# Substitutions in a minibinder against a Dielma fastidiosa putative acetyltransferase

The target was a putative acetyltransferase from Dielma fastidiosa.

Target sequence: METKRLILRKFAQRDLFDFFEYASQSDVGINAGWKPHVKISESFEILKNFIASDEILGIEEKASHKLIGSVGLHLDERFRRGIASRELGYVLNHDYWGHGYMSEAVSAVLYVGFVNMHLEIITCGHYPKNDRSRKVIEKNGFKYEGLIRHHSRLYTGEIMDLCQYSITREEYIQKK

Starting binder sequence: GAEKILKTLDKRAKYFIKGMKELGLSEDEIDELRQRVKDIRESEKKEKKTLPPKEVRKKVIEMVDDFFDKAAELLEENMN

Computed backbone of the complex, before any changes:
């Protein structure tokens, strides 16, 4: 799948070093709730899971042919009964922040989810102080649902709330 | 152009080298990787012409594939 500046594609084993680059950055994984990778073997094992998964895509920048992030629609059946839903998650290499890349990738994935996968709702959340993620979520038409208190504990020990959002298929289609 | 590919090459190579050192590649092999990066960066000067982006991309992909194969062998030995 292509956008103006990006290719959204399955991960491949040769993505290992580009993946290790952003997975090792101290401010990338923590905003998505996971510990920065220290050893390349950690990245190798996670990458095998990404390659086997049908829930996650790599974000390749066309101009450099570099893998710069990931975006996915993850199965989450805990809150909904008989509704086709997925949770949006994403990360971007720190050096590529501030250029609209994440919003561009999210917009494409919403099309995949609502049009190709026939999803009825997509959810997404951010930690309260993550203004960058909030802006991406709001720009893509998500509506705020509420604060989930004590949603997760970071690897640092900090307890985090989660600001939860969603967008329905009807809202997505009407926005077009 | 090839300018964007070449502009990102040093940063990508840094993480390549970091990963290969952690896997235990010899200093001679690391020096070979550094030289390969330098050769790609300077390929237009060495060939005395502007190179198409596809040709520079091919050089980068070939480097990545070659050193990934070495890394994969070391990872399989060390983890299994």

All structures and binding changes described here were predicted by a computational model, and none was observed experimentally.

## p.Tyr15Phe and p.Arg57Leu

The variant combining p.Tyr15Phe in binder helix 1 with p.Arg57Leu in helix 3 ranked worse than the starting design. Phe15 lay against target Glu21, as tyrosine had. Leu57 still touched target His65 but could not form arginine's hydrogen bond to it. That loss may have mattered, although its effect could not be separated from removal of the tyrosine hydroxyl.

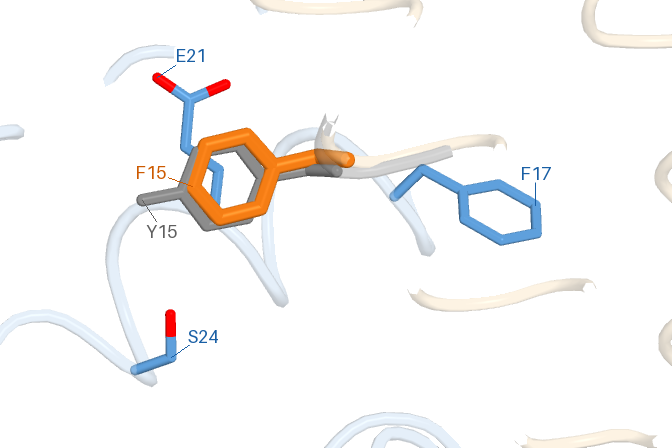
The p.Tyr15Phe site, with the old side chain in gray, the new one in orange, and target Phe17, Glu21 and Ser24 in blue. Dashes in these pictures mark polar contacts in a single prediction; the discussion ignores those that don't recur across predictions.

## p.Lys4Ala

With p.Lys4Ala in helix 1, the binder scored above the start and became the best design so far. Lys4 had formed a salt bridge with target Glu61 and rested against Ala63 and Ser64, whereas alanine kept only the Ala63 contact. Elsewhere, binder Lys11 gained a salt bridge to target Glu21, and binder Arg12 lost its hydrogen bond to the target Ser64 backbone. The new charge pair may have outweighed these losses.

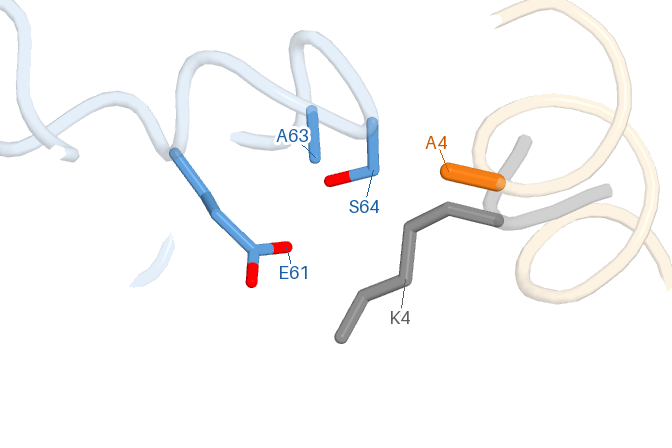
The p.Lys4Ala site beside target Glu61, Ala63 and Ser64.

## p.Glu22Met

Adding p.Glu22Met to the Ala4 design gave a far poorer predicted binder. Glu22, in helix 1, had contacted target Lys39 and hydrogen-bonded to the backbone of Ile40. The variant could not be placed reliably on the target, so methionine's contacts were unknown. Removing a negative charge near Lys39 was one possible cause.

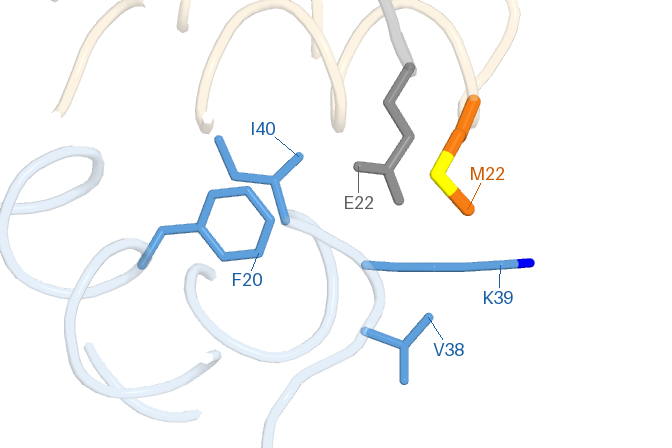
The p.Glu22Met variant laid onto the earlier pose, near target Phe20, Val38, Lys39 and Ile40.

## p.Arg12Pro

The helix 1 substitution p.Arg12Pro was predicted to destabilize the complex greatly. Arg12 had made a salt bridge with target Asp18 and leaned on Lys66, and no dependable binding arrangement emerged with proline. Proline lacks both the charge and the backbone amide hydrogen that a helix uses, so either loss could have contributed.

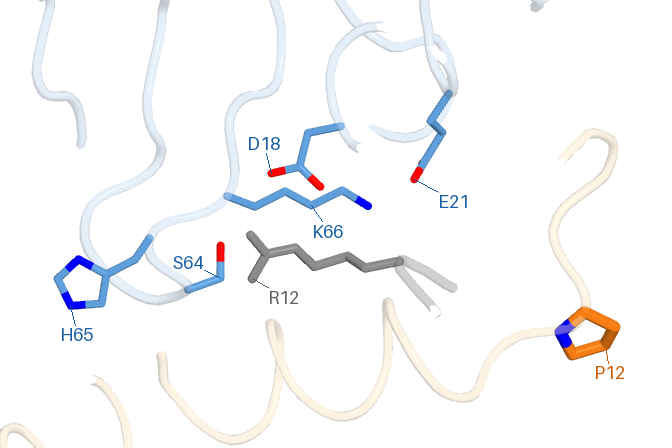
The p.Arg12Pro variant superimposed on the earlier pose, with target Asp18, Ser64 and Lys66.

## p.Phe68Met

In helix 3, p.Phe68Met scored below the best design so far. The ring had sat against target Gln13, Leu16 and Phe44. Methionine kept Gln13 and Leu16 but exchanged Phe44 for Phe17, and the salt bridge from binder Lys11 to target Glu21 disappeared. A rigid ring probably suited this largely hydrophobic patch better than a flexible chain.

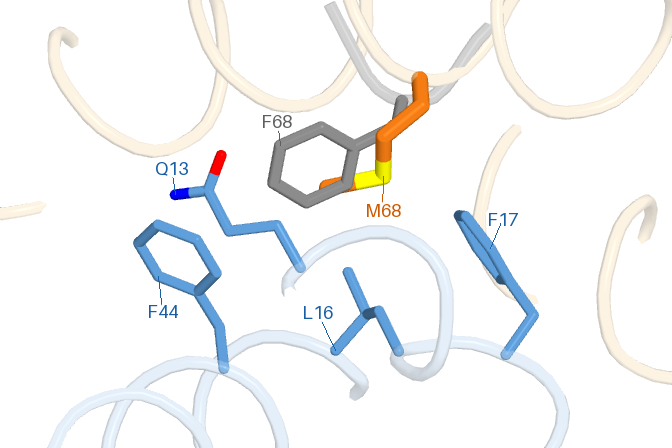
The p.Phe68Met site among target Gln13, Leu16, Phe17 and Phe44.

## p.Arg12Tyr

By the model, the p.Arg12Tyr variant was far less likely to bind than the Ala4 design. Its position on the target was uncertain. Tyrosine fits a helix more readily than proline, so this result pointed toward the loss of arginine itself, including its pairing with target Asp18.

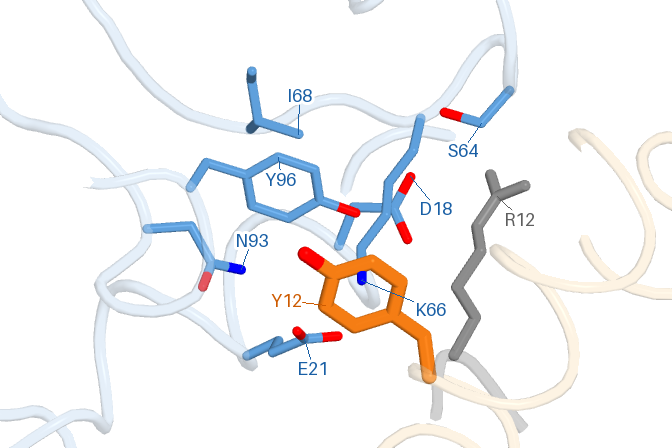
The p.Arg12Tyr variant overlaid on the earlier pose, near target Asp18, Glu21, Lys66 and Tyr96.

## p.Asp65Tyr

The p.Asp65Tyr variant ranked worse than the best design so far. Asp65, in helix 3, had only grazed target Arg14, while tyrosine packed against it and hydrogen-bonded to target Glu60 and His65. The binder shifted, bringing its Arg57, Ile61 and Asp69 into contact with the target's Lys62 backbone, His65 and Arg14, respectively. However, binder Lys11 lost its packing and salt bridge with target Glu21, and binder Lys18 left target Phe20. These mixed changes did not clearly explain the result.

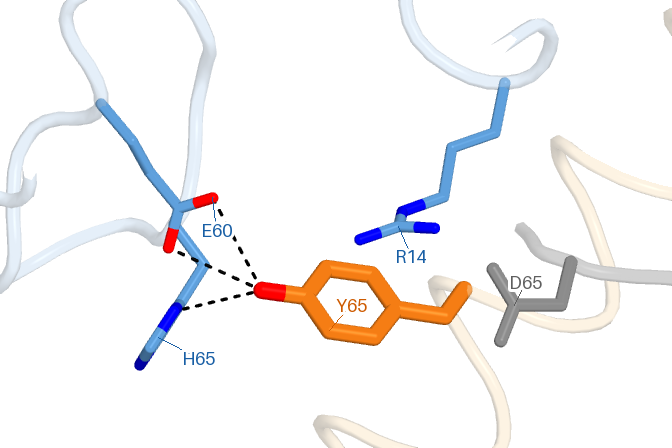
The p.Asp65Tyr site with the old binder laid onto the new pose, beside target Arg14, Glu60 and His65.

## p.Arg12Lys

The p.Arg12Lys variant scored far below the Ala4 design. Although lysine preserved the positive charge, the model found no convincing placement for the binder. Charge alone therefore seemed insufficient. Arginine's longer reach and flat, hydrogen-bonding guanidinium group may have been needed to engage target Asp18 while lying against Lys66.

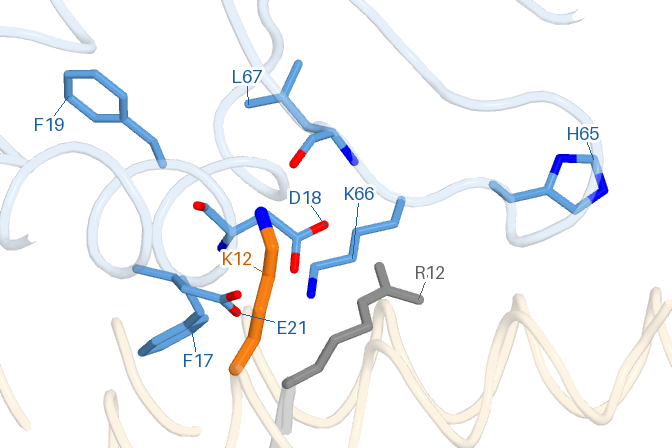
The p.Arg12Lys variant mapped onto the earlier pose, with target Asp18, Glu21, His65 and Lys66.

## p.Gly19Ser

Introducing p.Gly19Ser in helix 1 produced a better predicted binder, and Ser19 was carried forward with Ala4. Like glycine, serine only brushed target Phe20 and Ile40. The binder moved, so that its Arg57 hydrogen-bonded to the backbones of target Lys62 and Ala63 and its Ile61 met target His65. Binder Lys11 and Lys18 lost their contacts with target Glu21 and Phe20, respectively. The benefit may have come from the new seating or from replacing a flexible glycine within a helix.

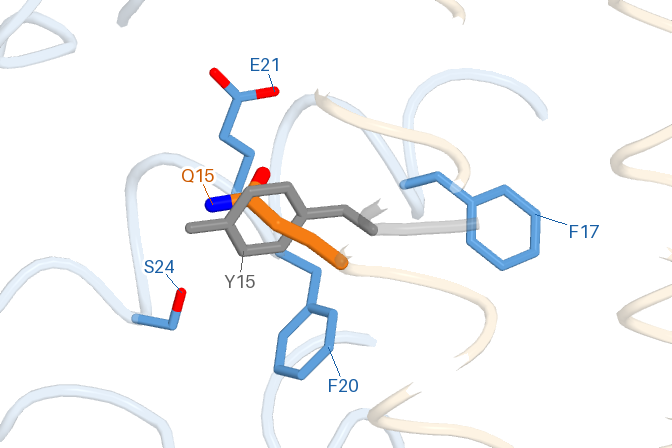
The p.Tyr15Gln variant laid onto the earlier pose, near target Phe17, Phe20, Glu21 and Ser24.

## p.Tyr15Gln

The helix 1 substitution p.Tyr15Gln, made in the Ala4 design just before p.Gly19Ser, ranked far worse than that design. Tyr15 had rested against target Glu21, and the glutamine variant yielded no trustworthy complex. Together with the milder decline of the Phe15-containing variant, this suggested that the aromatic ring supplied a packing surface that glutamine could not.

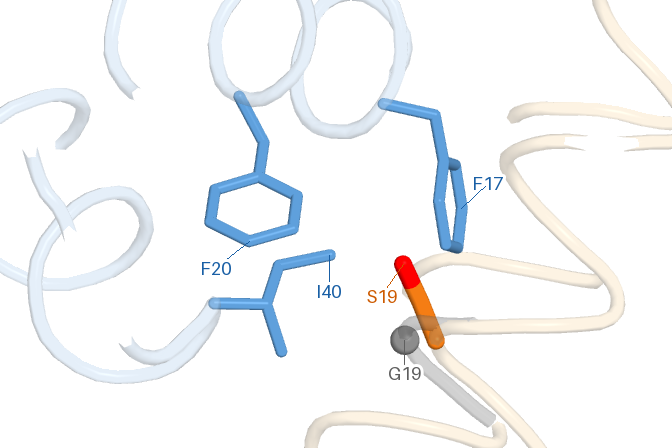
The p.Gly19Ser site facing target Phe17, Phe20 and Ile40.

## p.Ala72Phe

Relative to the design carrying Ala4 and Ser19, p.Ala72Phe was predicted to destabilize the complex severely. Ala72, in helix 3, had fitted against target Gln13, and the variant's binding geometry was unresolved. There was probably too little room for a ring where a methyl group had sat.

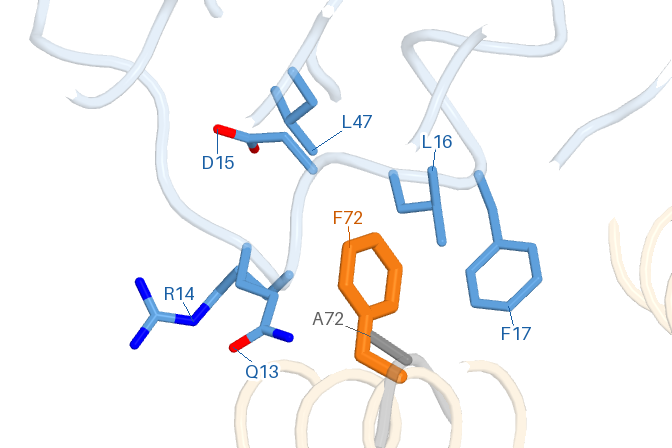
The p.Ala72Phe variant set onto the earlier pose, near target Gln13, Arg14, Leu16 and Phe17.

## p.Arg12Lys and p.Glu32Ala

Pairing p.Arg12Lys with p.Glu32Ala made binding far less likely, by the model, than for the best design so far. No reliable complex emerged. Glu32, in helix 2, had made no lasting target contact, whereas Arg12 had engaged target Asp18 and Lys66. Since p.Arg12Lys alone had fared similarly, it was the likelier cause.

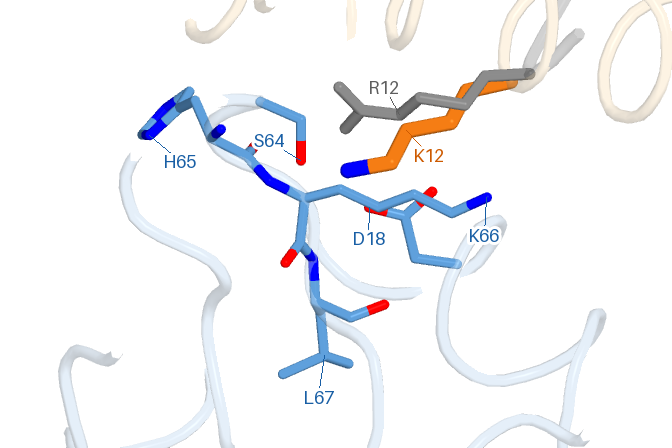
The p.Arg12Lys site of the paired variant laid onto the earlier pose, with target Asp18, Ser64 and Lys66.

## p.Phe16Val

In helix 1, p.Phe16Val ranked better than the best design so far and was kept. Both the old and new side chains packed against target Phe17, so the contacts did not explain the gain. The smaller valine may have preserved the hydrophobic contact with less crowding.

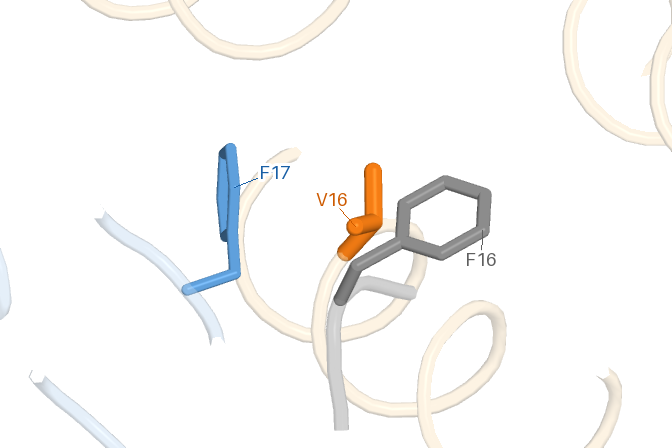
The p.Phe16Val site next to target Phe17.

## p.Leu33Ala and p.Leu75Phe

Together, p.Leu33Ala and p.Leu75Phe were predicted to stabilize the complex relative to the Val16 design, and both were retained. Position 33, in helix 2, had no persistent target contact before or after. In helix 3, Leu75 had touched target Leu16, Phe17 and Ile40, while Phe75 reached Leu16, Ile40, Ser41 and Phe44.

Binder Lys11 regained its salt bridge to target Glu21, and binder Arg12 and Lys18 gained packing against target Asp18 and Phe20, respectively. Binder Met20 lost contact with target Phe17. Fuller coverage of the hydrophobic patch by Phe75 was a plausible explanation, but neither substitution was tested alone.

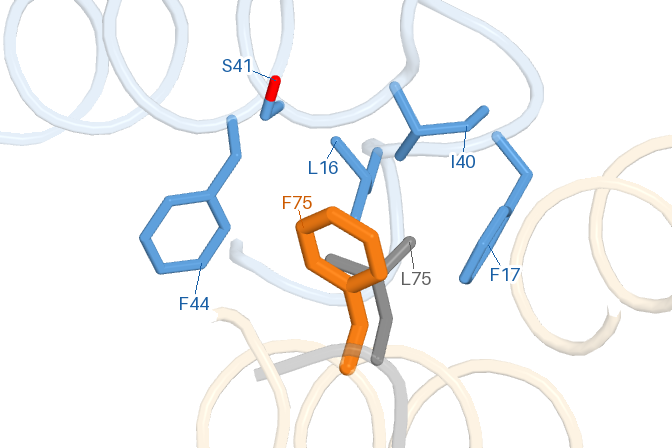
The p.Leu75Phe site among target Leu16, Phe17, Ile40, Ser41 and Phe44.

## p.Ile5Phe

With p.Ile5Phe in helix 1, the variant scored below the best design so far. Both side chains lay against target Ser64 and His65. Binder Thr8, Arg12 and Ala72 gained contacts with target Ser64, the His65 backbone and Leu16, respectively. However, binder Ala4 left target Ala63, and binder Lys11 lost its salt bridges to target Glu21 and Asp95. Accommodating the ring may have cost those charge pairs.

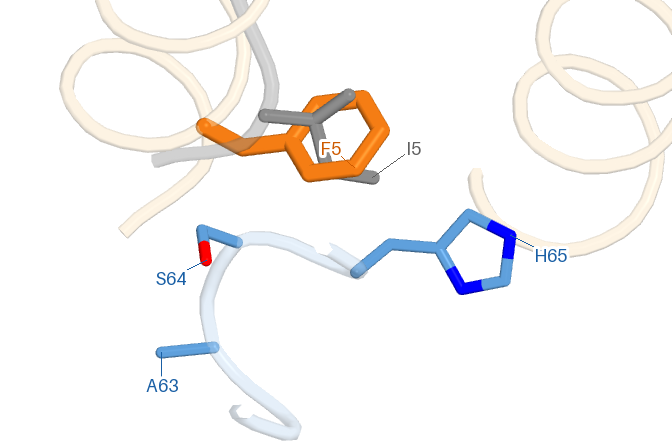
The p.Ile5Phe site beside target Ala63, Ser64 and His65.

## p.Glu22Asp

The p.Glu22Asp variant ranked about level with the best design so far and was not adopted. Glu22 had touched target Lys39 and Ile40 and hydrogen-bonded to the Ile40 backbone. The shorter aspartate held no consistent contact, and binder Lys18 lost touch with target Phe20. Given the methionine result, an acidic group here appeared to matter more than those particular contacts.

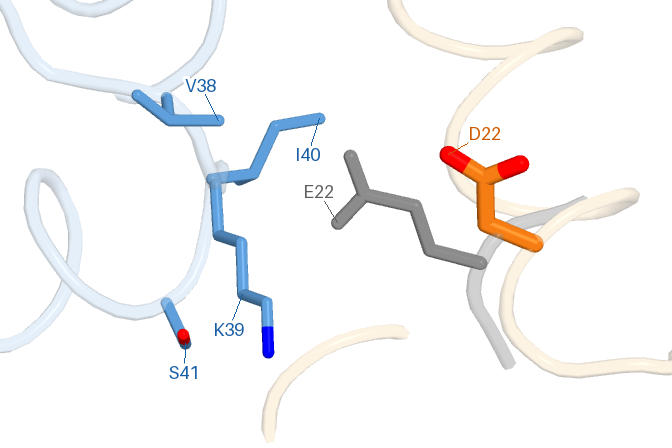
The p.Glu22Asp site near target Val38, Lys39, Ile40 and Ser41.

## The overall best design and what the predictions favored

The best design carried p.Lys4Ala, p.Phe16Val, p.Gly19Ser, p.Leu33Ala and p.Leu75Phe. It ranked far better than the start, with a confidently predicted interface.

Final binder sequence: GAEAILKTLDKRAKYVIKSMKELGLSEDEIDEARQRVKDIRESEKKEKKTLPPKEVRKKVIEMVDDFFDKAAELFEENMN

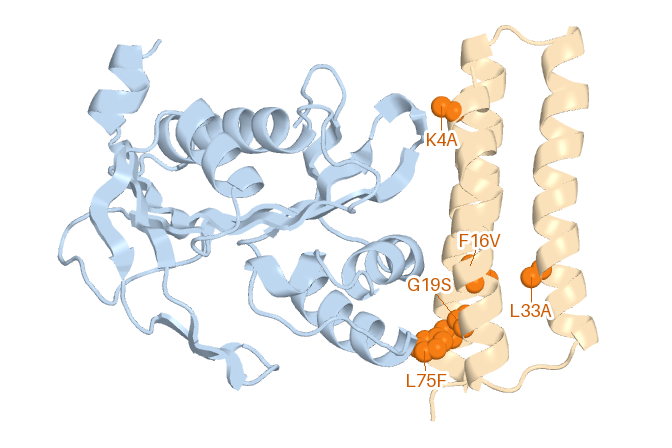
The whole final complex, with the target in pale blue, the binder in pale orange and side chains that differ from the start as orange spheres.

Binder helices 1 and 3 carried the interface. In helix 1, the predictions favored arginine at 12 against target Asp18, an aromatic ring at 15 over target Phe17, Phe20 and Glu21, and an acidic residue at 22 near target Lys39. They also preferred alanine at 4, isoleucine at 5, valine at 16 and serine at 19, while binder Lys11 paired with target Glu21 and Asp95.

In helix 3, they favored phenylalanine at 68, a small residue at 72 against target Gln13 and, alongside Ala33, phenylalanine at 75 on the target's Leu16, Ile40 and Phe44 patch. In the final model, binder Asp65 and Asp69 formed salt bridges with target Arg14, and binder Arg57 hydrogen-bonded to the target backbone.

The predictions argued most strongly against replacing binder Arg12, even with lysine, and against glutamine at 15, methionine at 22 or phenylalanine at 72. Phenylalanine at 5, tyrosine at 65, methionine at 68 and the Phe15 and Leu57 pair carried smaller penalties.